# Antibody Fv variants against a DUF4160 domain-containing protein

The surface covered by this antibody Fv is a patch of strands and loops on a DUF4160 domain-containing protein from Pseudomonadota, with a mix of charged, polar and aromatic side chains. All structures and binding outcomes here come from computation, not measurement.

Target sequence: MVTTARFDDVRVVIYSNDHRPCHVHVMNWEHEAVFHLRCPEGPPQLRINYGFTYRRLKLLCALLTEDLAYQCQQWKEIHGDFD

Starting Fv: VH: QVQLKESGPGLVAPSQSLSITCTVSGLSLTSNGLNWVRQPPGKGLEWLGMIRSDGRTSYNSTLKSRLSISKDNSKSQIFLKMNSLQTIDDARYYCVRFSDTPFERTYWGQGTLVTVSA VL: QAVVTQESALTTSPGETVTLTCRSSTGTVIEYYDVNWVQEKPDHLFTGLIGATNNRLPGVPARFSGSLIGDKAALTITGAQTEDEAIYFCALYRRRVLVFGGGTKLTVL

Numbering is sequential along each chain. Binder residues are marked heavy or light. Each variant is built on the incumbent, the best design so far, and compared with it.

## 1. Light Thr28Ala and Tyr32Arg

Light Thr28 has no stable contact, while light Tyr32 lies against target Tyr15, Asn17 and Asp18, hydrogen-bonding to the last two. If both swaps are made, predicted binding is far poorer. No reliable pose emerges. Arginine could pair with target Asp18 but may be a poor substitute for the ring.

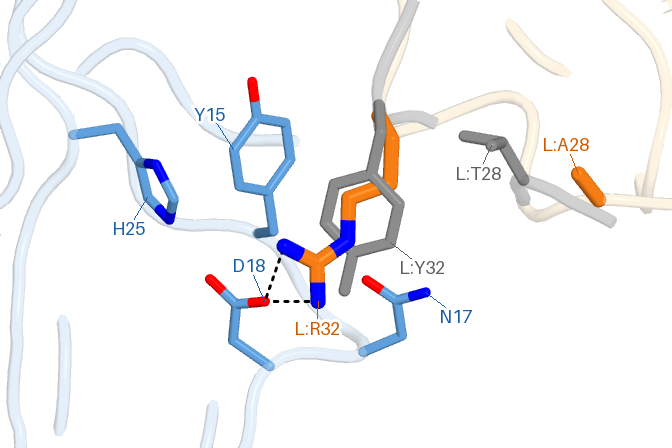
Light Tyr32Arg and Thr28Ala near target Tyr15, Asn17 and Asp18, with old side chains gray, new ones orange and target residues blue. Each close-up shows one of several predicted models, with close polar atoms joined by dashes; the description keeps to bonds found in a majority of the models.

## 2. Heavy Arg52Phe and Pro102Asp, light Asn36His and Arg96Gly

Heavy Arg52 touches target Glu30, heavy Pro102 target Arg6, and light Asn36 target Trp29. Light Arg96 bonds to the backbone of target Glu30 and Tyr50. In silico, affinity improves, and all four swaps carry forward.

Heavy Phe52 and light His36 keep their predecessors' partners, heavy Asp102 and light Gly96 make no lasting contact, and heavy Phe103 gains target Asp8. Shedding positive charge may suit a surface bearing target Arg6 and Arg11, but no swap is isolated.

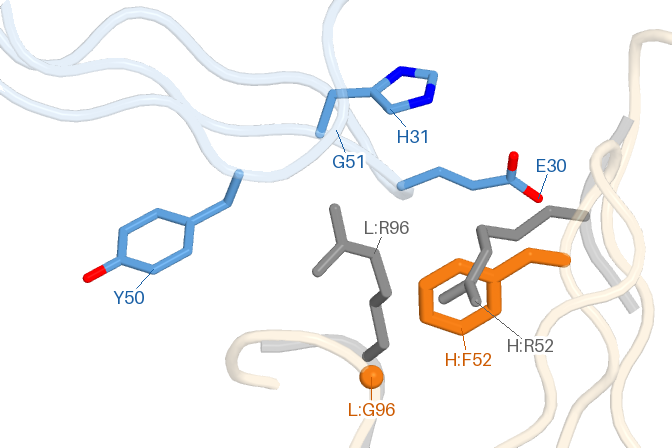
Light Arg96Gly and heavy Arg52Phe beside target Glu30, His31 and Tyr50.

## 3. Heavy Phe98Trp, light Thr53Arg

Heavy Phe98 rests on target Trp29, and light Thr53 on target Met1. The modelled variant looks like a much worse binder than the incumbent. Heavy Trp98 keeps its partner, but light Arg53 sits against target Arg6 and Arg11, where like charges probably repel. Contacts from heavy Phe103 and light Ala52 also disappear.

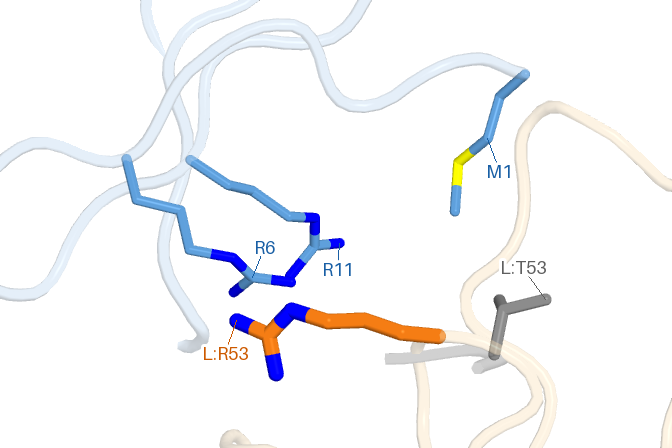
Light Thr53Arg with target Met1, Arg6 and Arg11.

## 4. Heavy Gly33Arg, light Arg95Tyr

The heavy Gly33 backbone bonds to target Glu30, and light Arg95 forms a salt bridge with target Glu32 and touches Tyr50. With these swaps, binding is expected to be far poorer. The pose is uncertain. Tyrosine cannot keep the salt bridge, and arginine may crowd the glycine's close approach.

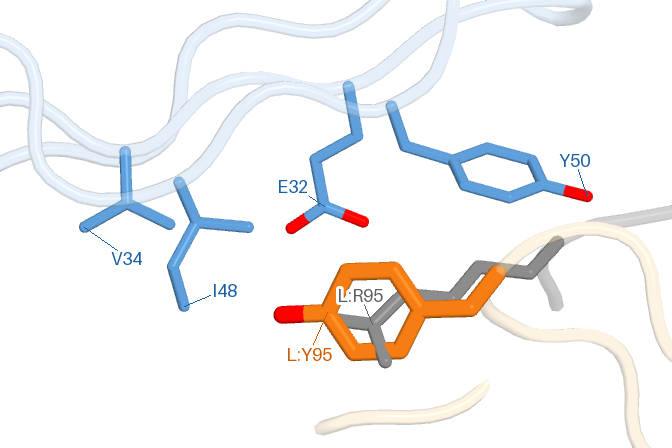
Light Arg95Tyr near target Glu32, Ile48 and Tyr50.

## 5. Light Val29Ala and His36Tyr

Light Val29 grazes target Asn17, and light His36 meets target Trp29. Computed affinity rises, making this the new incumbent.

Both new residues keep those contacts. Light Glu31 settles against target Asn17, while light Leu98 leaves target Trp29. The larger tyrosine may fit the tryptophan better, or alanine may give its loop room to settle. The pair does not separate these explanations.

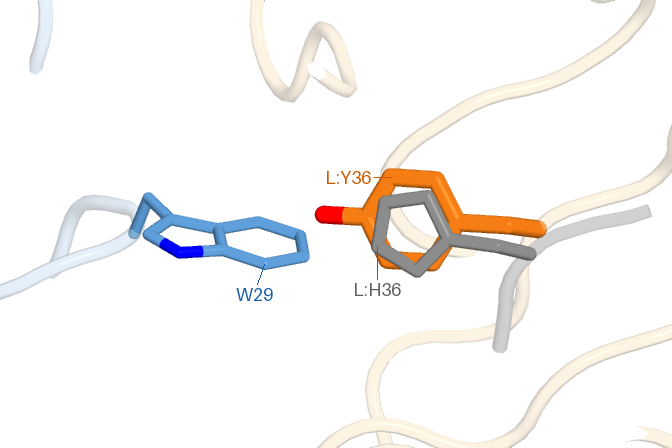
Light His36Tyr beside target Trp29.

## 6. Heavy Asp102His, light Thr53Ile

Heavy Asp102 now brushes target Arg6, and light Thr53 touches target Met1. This variant is predicted to be a much worse binder. Both contacts persist, but target Trp29 loses its packing with heavy Asp100 and a hydrogen bond from light Tyr93, while regaining light Leu98. The local contacts do not explain that shift.

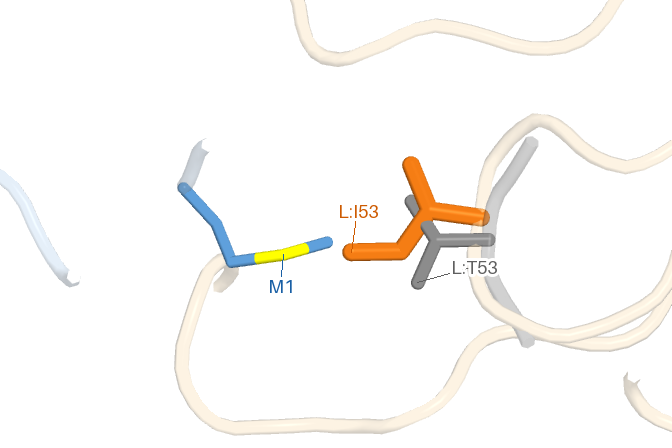
Light Thr53Ile beside target Met1.

## 7. Heavy Asn32Arg and Asp100Thr, light Tyr32Phe and Thr53Ser

Heavy Asn32 skims target Glu30. Heavy Asp100 pairs with target Arg11 and holds Asn28 and Trp29. Light Tyr32 bonds to target Asp18, and light Thr53 meets target Met1. If all four change, binding is likely to be far poorer in the model.

Heavy Arg32 remains peripheral, and light Ser53 leaves target Met1. Heavy Thr100 retains only packing on target Trp29, and light Phe32 keeps its ring contacts without the hydrogen bonds. These losses probably outweigh gains elsewhere, including a salt bridge from heavy Asp102 to target Arg6.

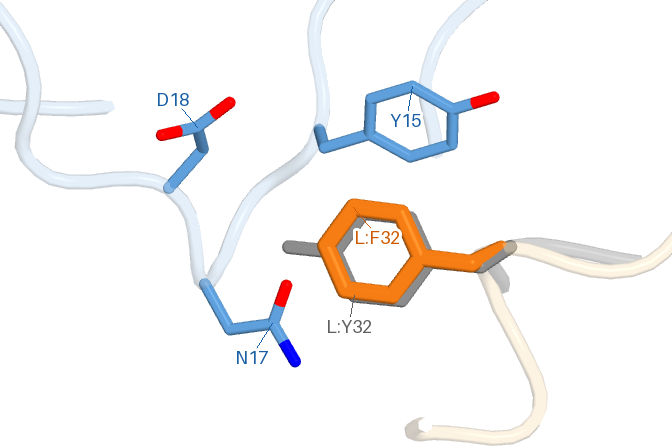
Light Tyr32Phe with target Tyr15, Asn17 and Asp18.

## 8. Heavy Phe98Ile, light Tyr93Lys

Both original rings lie against target Trp29, and light Tyr93 also hydrogen-bonds to it. In silico, affinity declines sharply. Both replacements still touch the tryptophan, but light Lys93 keeps only the bond to its backbone. Aliphatic chains probably enclose the flat indole less well than rings do.

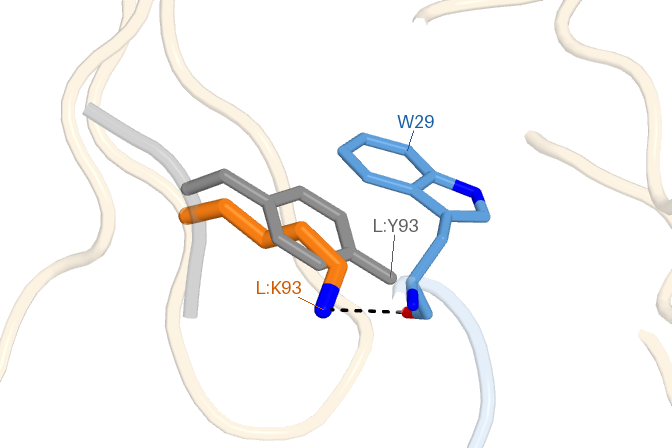
Light Tyr93Lys beside target Trp29.

## 9. Heavy Asp102Ser, light Tyr93Arg

Heavy Asp102 is at the edge of target Arg6, and light Tyr93 grips target Trp29. The computed variant looks like a far weaker binder. Heavy Ser102 has no stable partner, and light Arg93 loses the same bond that lysine did. The salt bridge from heavy Asp100 to target Arg11 also goes, so the added positive charge may disturb neighbouring contacts.

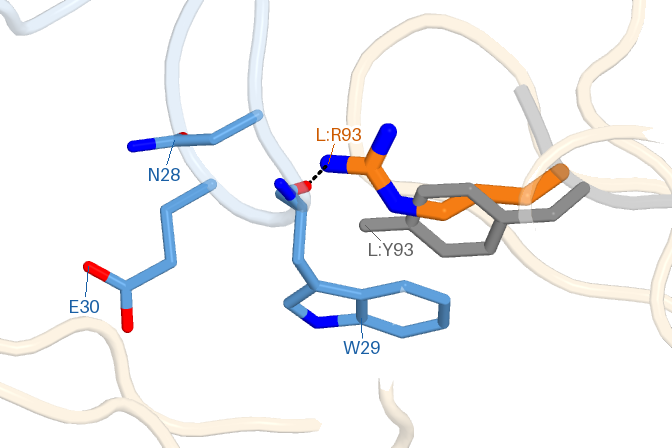
Light Tyr93Arg near target Asn28, Trp29 and Glu30.

## 10. Heavy Asn32Asp and Phe103Gly, light Asp34Tyr and Tyr93Glu

Heavy Asn32 grazes target Glu30, and heavy Phe103 covers target Asp8. Light Asp34 pairs with target Arg11, and light Tyr93 holds target Trp29. Once these swaps are made, expected binding is far poorer. The model finds no dependable arrangement, plausibly because two rings and a salt bridge go together.

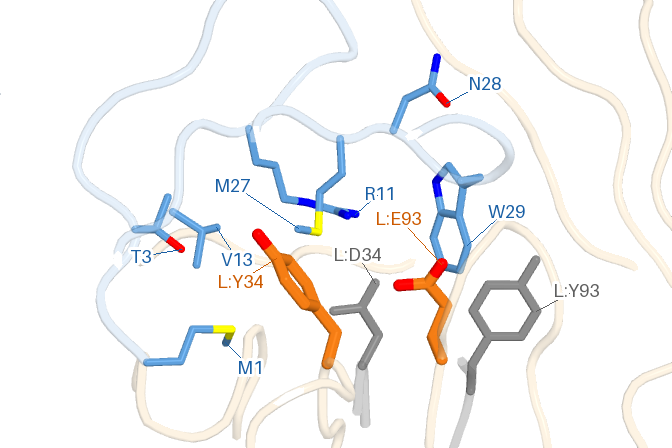
Light Asp34Tyr and Tyr93Glu near target Arg11, Met27 and Trp29.

## 11. Heavy Met50Ile and Phe98Arg, light Tyr36Phe and Asn55Gln

Heavy Met50, heavy Phe98 and light Tyr36 surround target Trp29, while light Asn55 bonds to target Arg6. Predicted affinity falls far below the incumbent's.

Heavy Ile50 and Arg98 still reach the tryptophan, but light Phe36 does not, and light Gln55 loses the bond. Heavy Asp100 also releases target Arg11. A looser, more positive pocket may be responsible, despite new contacts elsewhere.

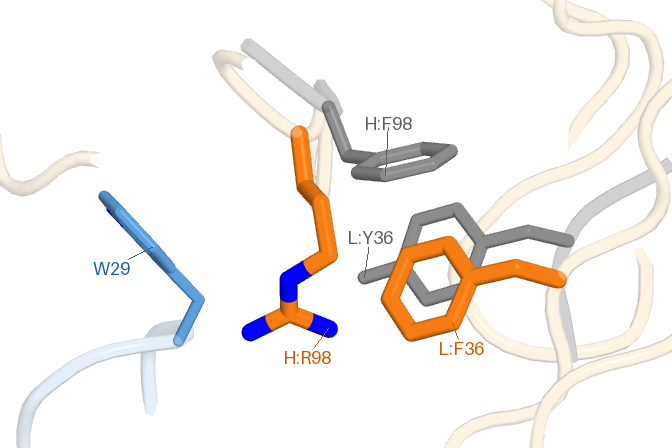
Heavy Phe98Arg and light Tyr36Phe around target Trp29.

## 12. Light Tyr32Leu and Asp34Ile

Light Tyr32 leans on target Tyr15 and Asn17 and bonds to Asp18, while light Asp34 pairs with target Arg11. In the model, this looks like a much worse binder. Its placement is unresolved. Neither hydrocarbon side chain can supply the hydrogen bonds or charge that these polar partners seem to need.

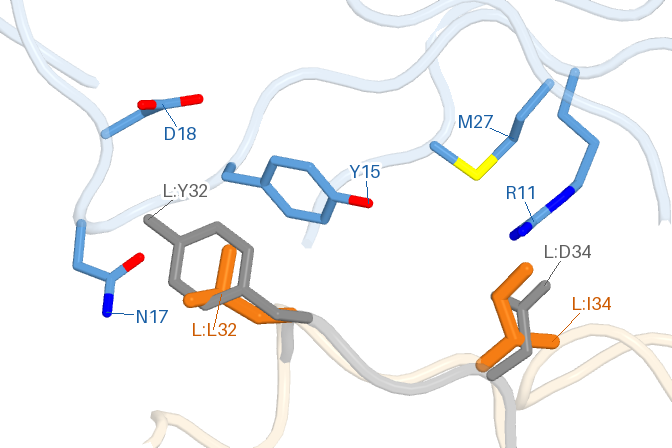
Light Tyr32Leu and Asp34Ile near target Arg11, Tyr15, Asn17 and Asp18.

## 13. Heavy Gly33His and Ser53Tyr, light Glu31Met and Tyr93Trp

Heavy Gly33 and Ser53 bond to target Glu30. Light Glu31 bonds to target Met1, Ser16 and Asn17, and light Tyr93 to target Trp29. If these swaps are combined, computed binding is far poorer. No convincing complex forms. Larger rings may crowd the interface, and methionine cannot reproduce the carboxylate's bonding.

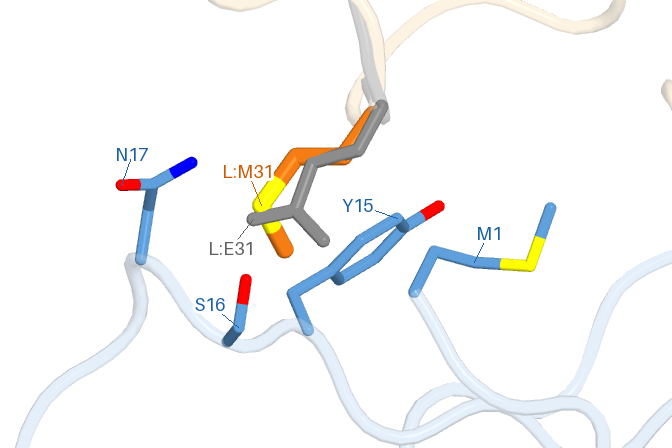
Light Glu31Met, laid onto the earlier design's pose, near target Met1, Tyr15, Ser16 and Asn17.

## 14. Heavy Ser53Asn and Asp102Asn

Heavy Ser53 bonds to target Glu30 through backbone and side chain, and heavy Asp102 brushes target Arg6. In silico, affinity drops steeply.

Heavy Asn53 touches the glutamate without bonding, and heavy Asn102 has no stable contact. Heavy Asp100 loses target Trp29, although heavy Arg56 and light Tyr36 gain bonds. Serine's short hydroxyl probably suits the spacing better than an amide.

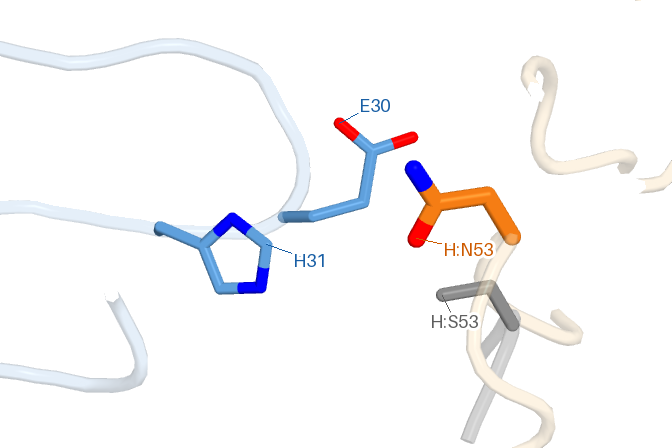
Heavy Ser53Asn beside target Glu30 and His31.

## 15. Heavy Phe52Tyr, light Tyr32Leu, Tyr36Arg and Arg95Gly

Heavy Phe52 touches target Glu30. Light Tyr32 bonds to target Asp18, light Tyr36 flanks target Trp29, and light Arg95 pairs with target Glu32. The prediction is for a far worse binder. No trustworthy pose results, perhaps because the light chain gives up several separate footholds at once.

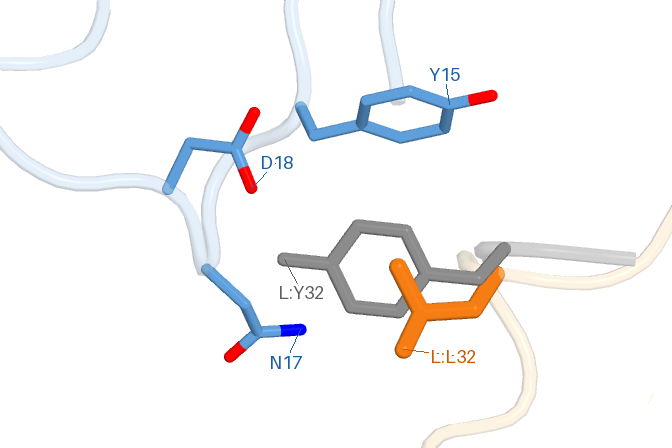
Light Tyr32Leu, laid onto the earlier design's pose, near target Tyr15, Asn17 and Asp18.

## 16. Light Glu31Tyr and Ala52Asp

Light Glu31 bonds to target Met1, Ser16 and Asn17, and light Ala52 sits against target Arg11. With both swaps, binding is expected to be far poorer. The pose is again uncertain. Aspartate could complement the arginine but may lack room, and tyrosine is unlikely to maintain the glutamate's network.

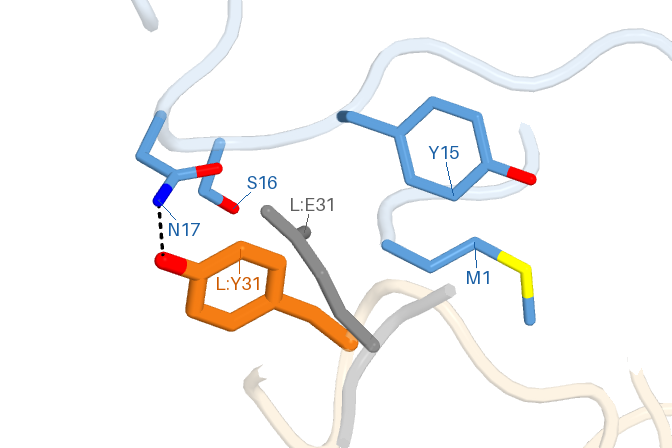
Light Glu31Tyr near target Met1, Tyr15, Ser16 and Asn17.

## The best design

Variant 5 is the best overall, with a confidently modelled interface and far better predicted binding than the start. It carries heavy Arg52Phe and Pro102Asp, and light Val29Ala, Asn36Tyr and Arg96Gly.

Final Fv: VH: QVQLKESGPGLVAPSQSLSITCTVSGLSLTSNGLNWVRQPPGKGLEWLGMIFSDGRTSYNSTLKSRLSISKDNSKSQIFLKMNSLQTIDDARYYCVRFSDTDFERTYWGQGTLVTVSA VL: QAVVTQESALTTSPGETVTLTCRSSTGTAIEYYDVYWVQEKPDHLFTGLIGATNNRLPGVPARFSGSLIGDKAALTITGAQTEDEAIYFCALYRRGVLVFGGGTKLTVL

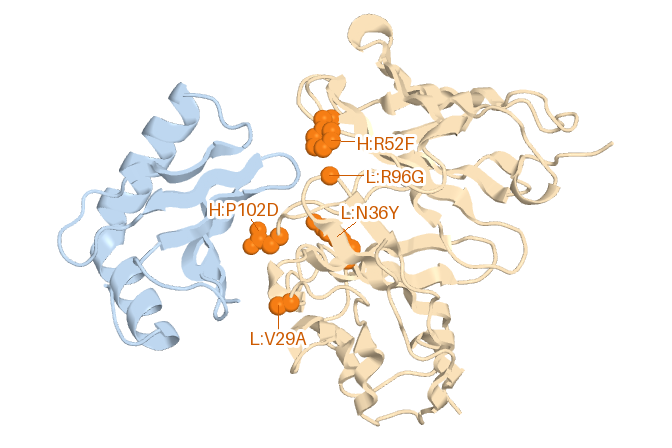
The final complex, with the target pale blue, the binder pale orange and side chains that differ from the start as orange spheres.

## What the target wants

Every variant combines swaps, so preferences at individual positions are inferences. The predictions favor enclosing target Trp29 with aromatic rings at heavy Phe98, light Tyr36 and light Tyr93, supported by heavy Met50. Target Glu30 suits small hydrogen-bonding partners at heavy Gly33 and Ser53, with heavy Phe52 alongside.

They also favor acids at heavy Asp100 and light Asp34 for target Arg11, and a base at light Arg95 for target Glu32. Target Met1 and the stretch from Tyr15 to Asp18 call for the carboxylate of light Glu31 and both the ring and hydroxyl of light Tyr32.

The changes they disfavor are positive charge beside target Arg6 and Arg11, bulk at heavy positions 33 and 53, loss of the rings around target Trp29, and hydrophobic replacements for the polar anchors.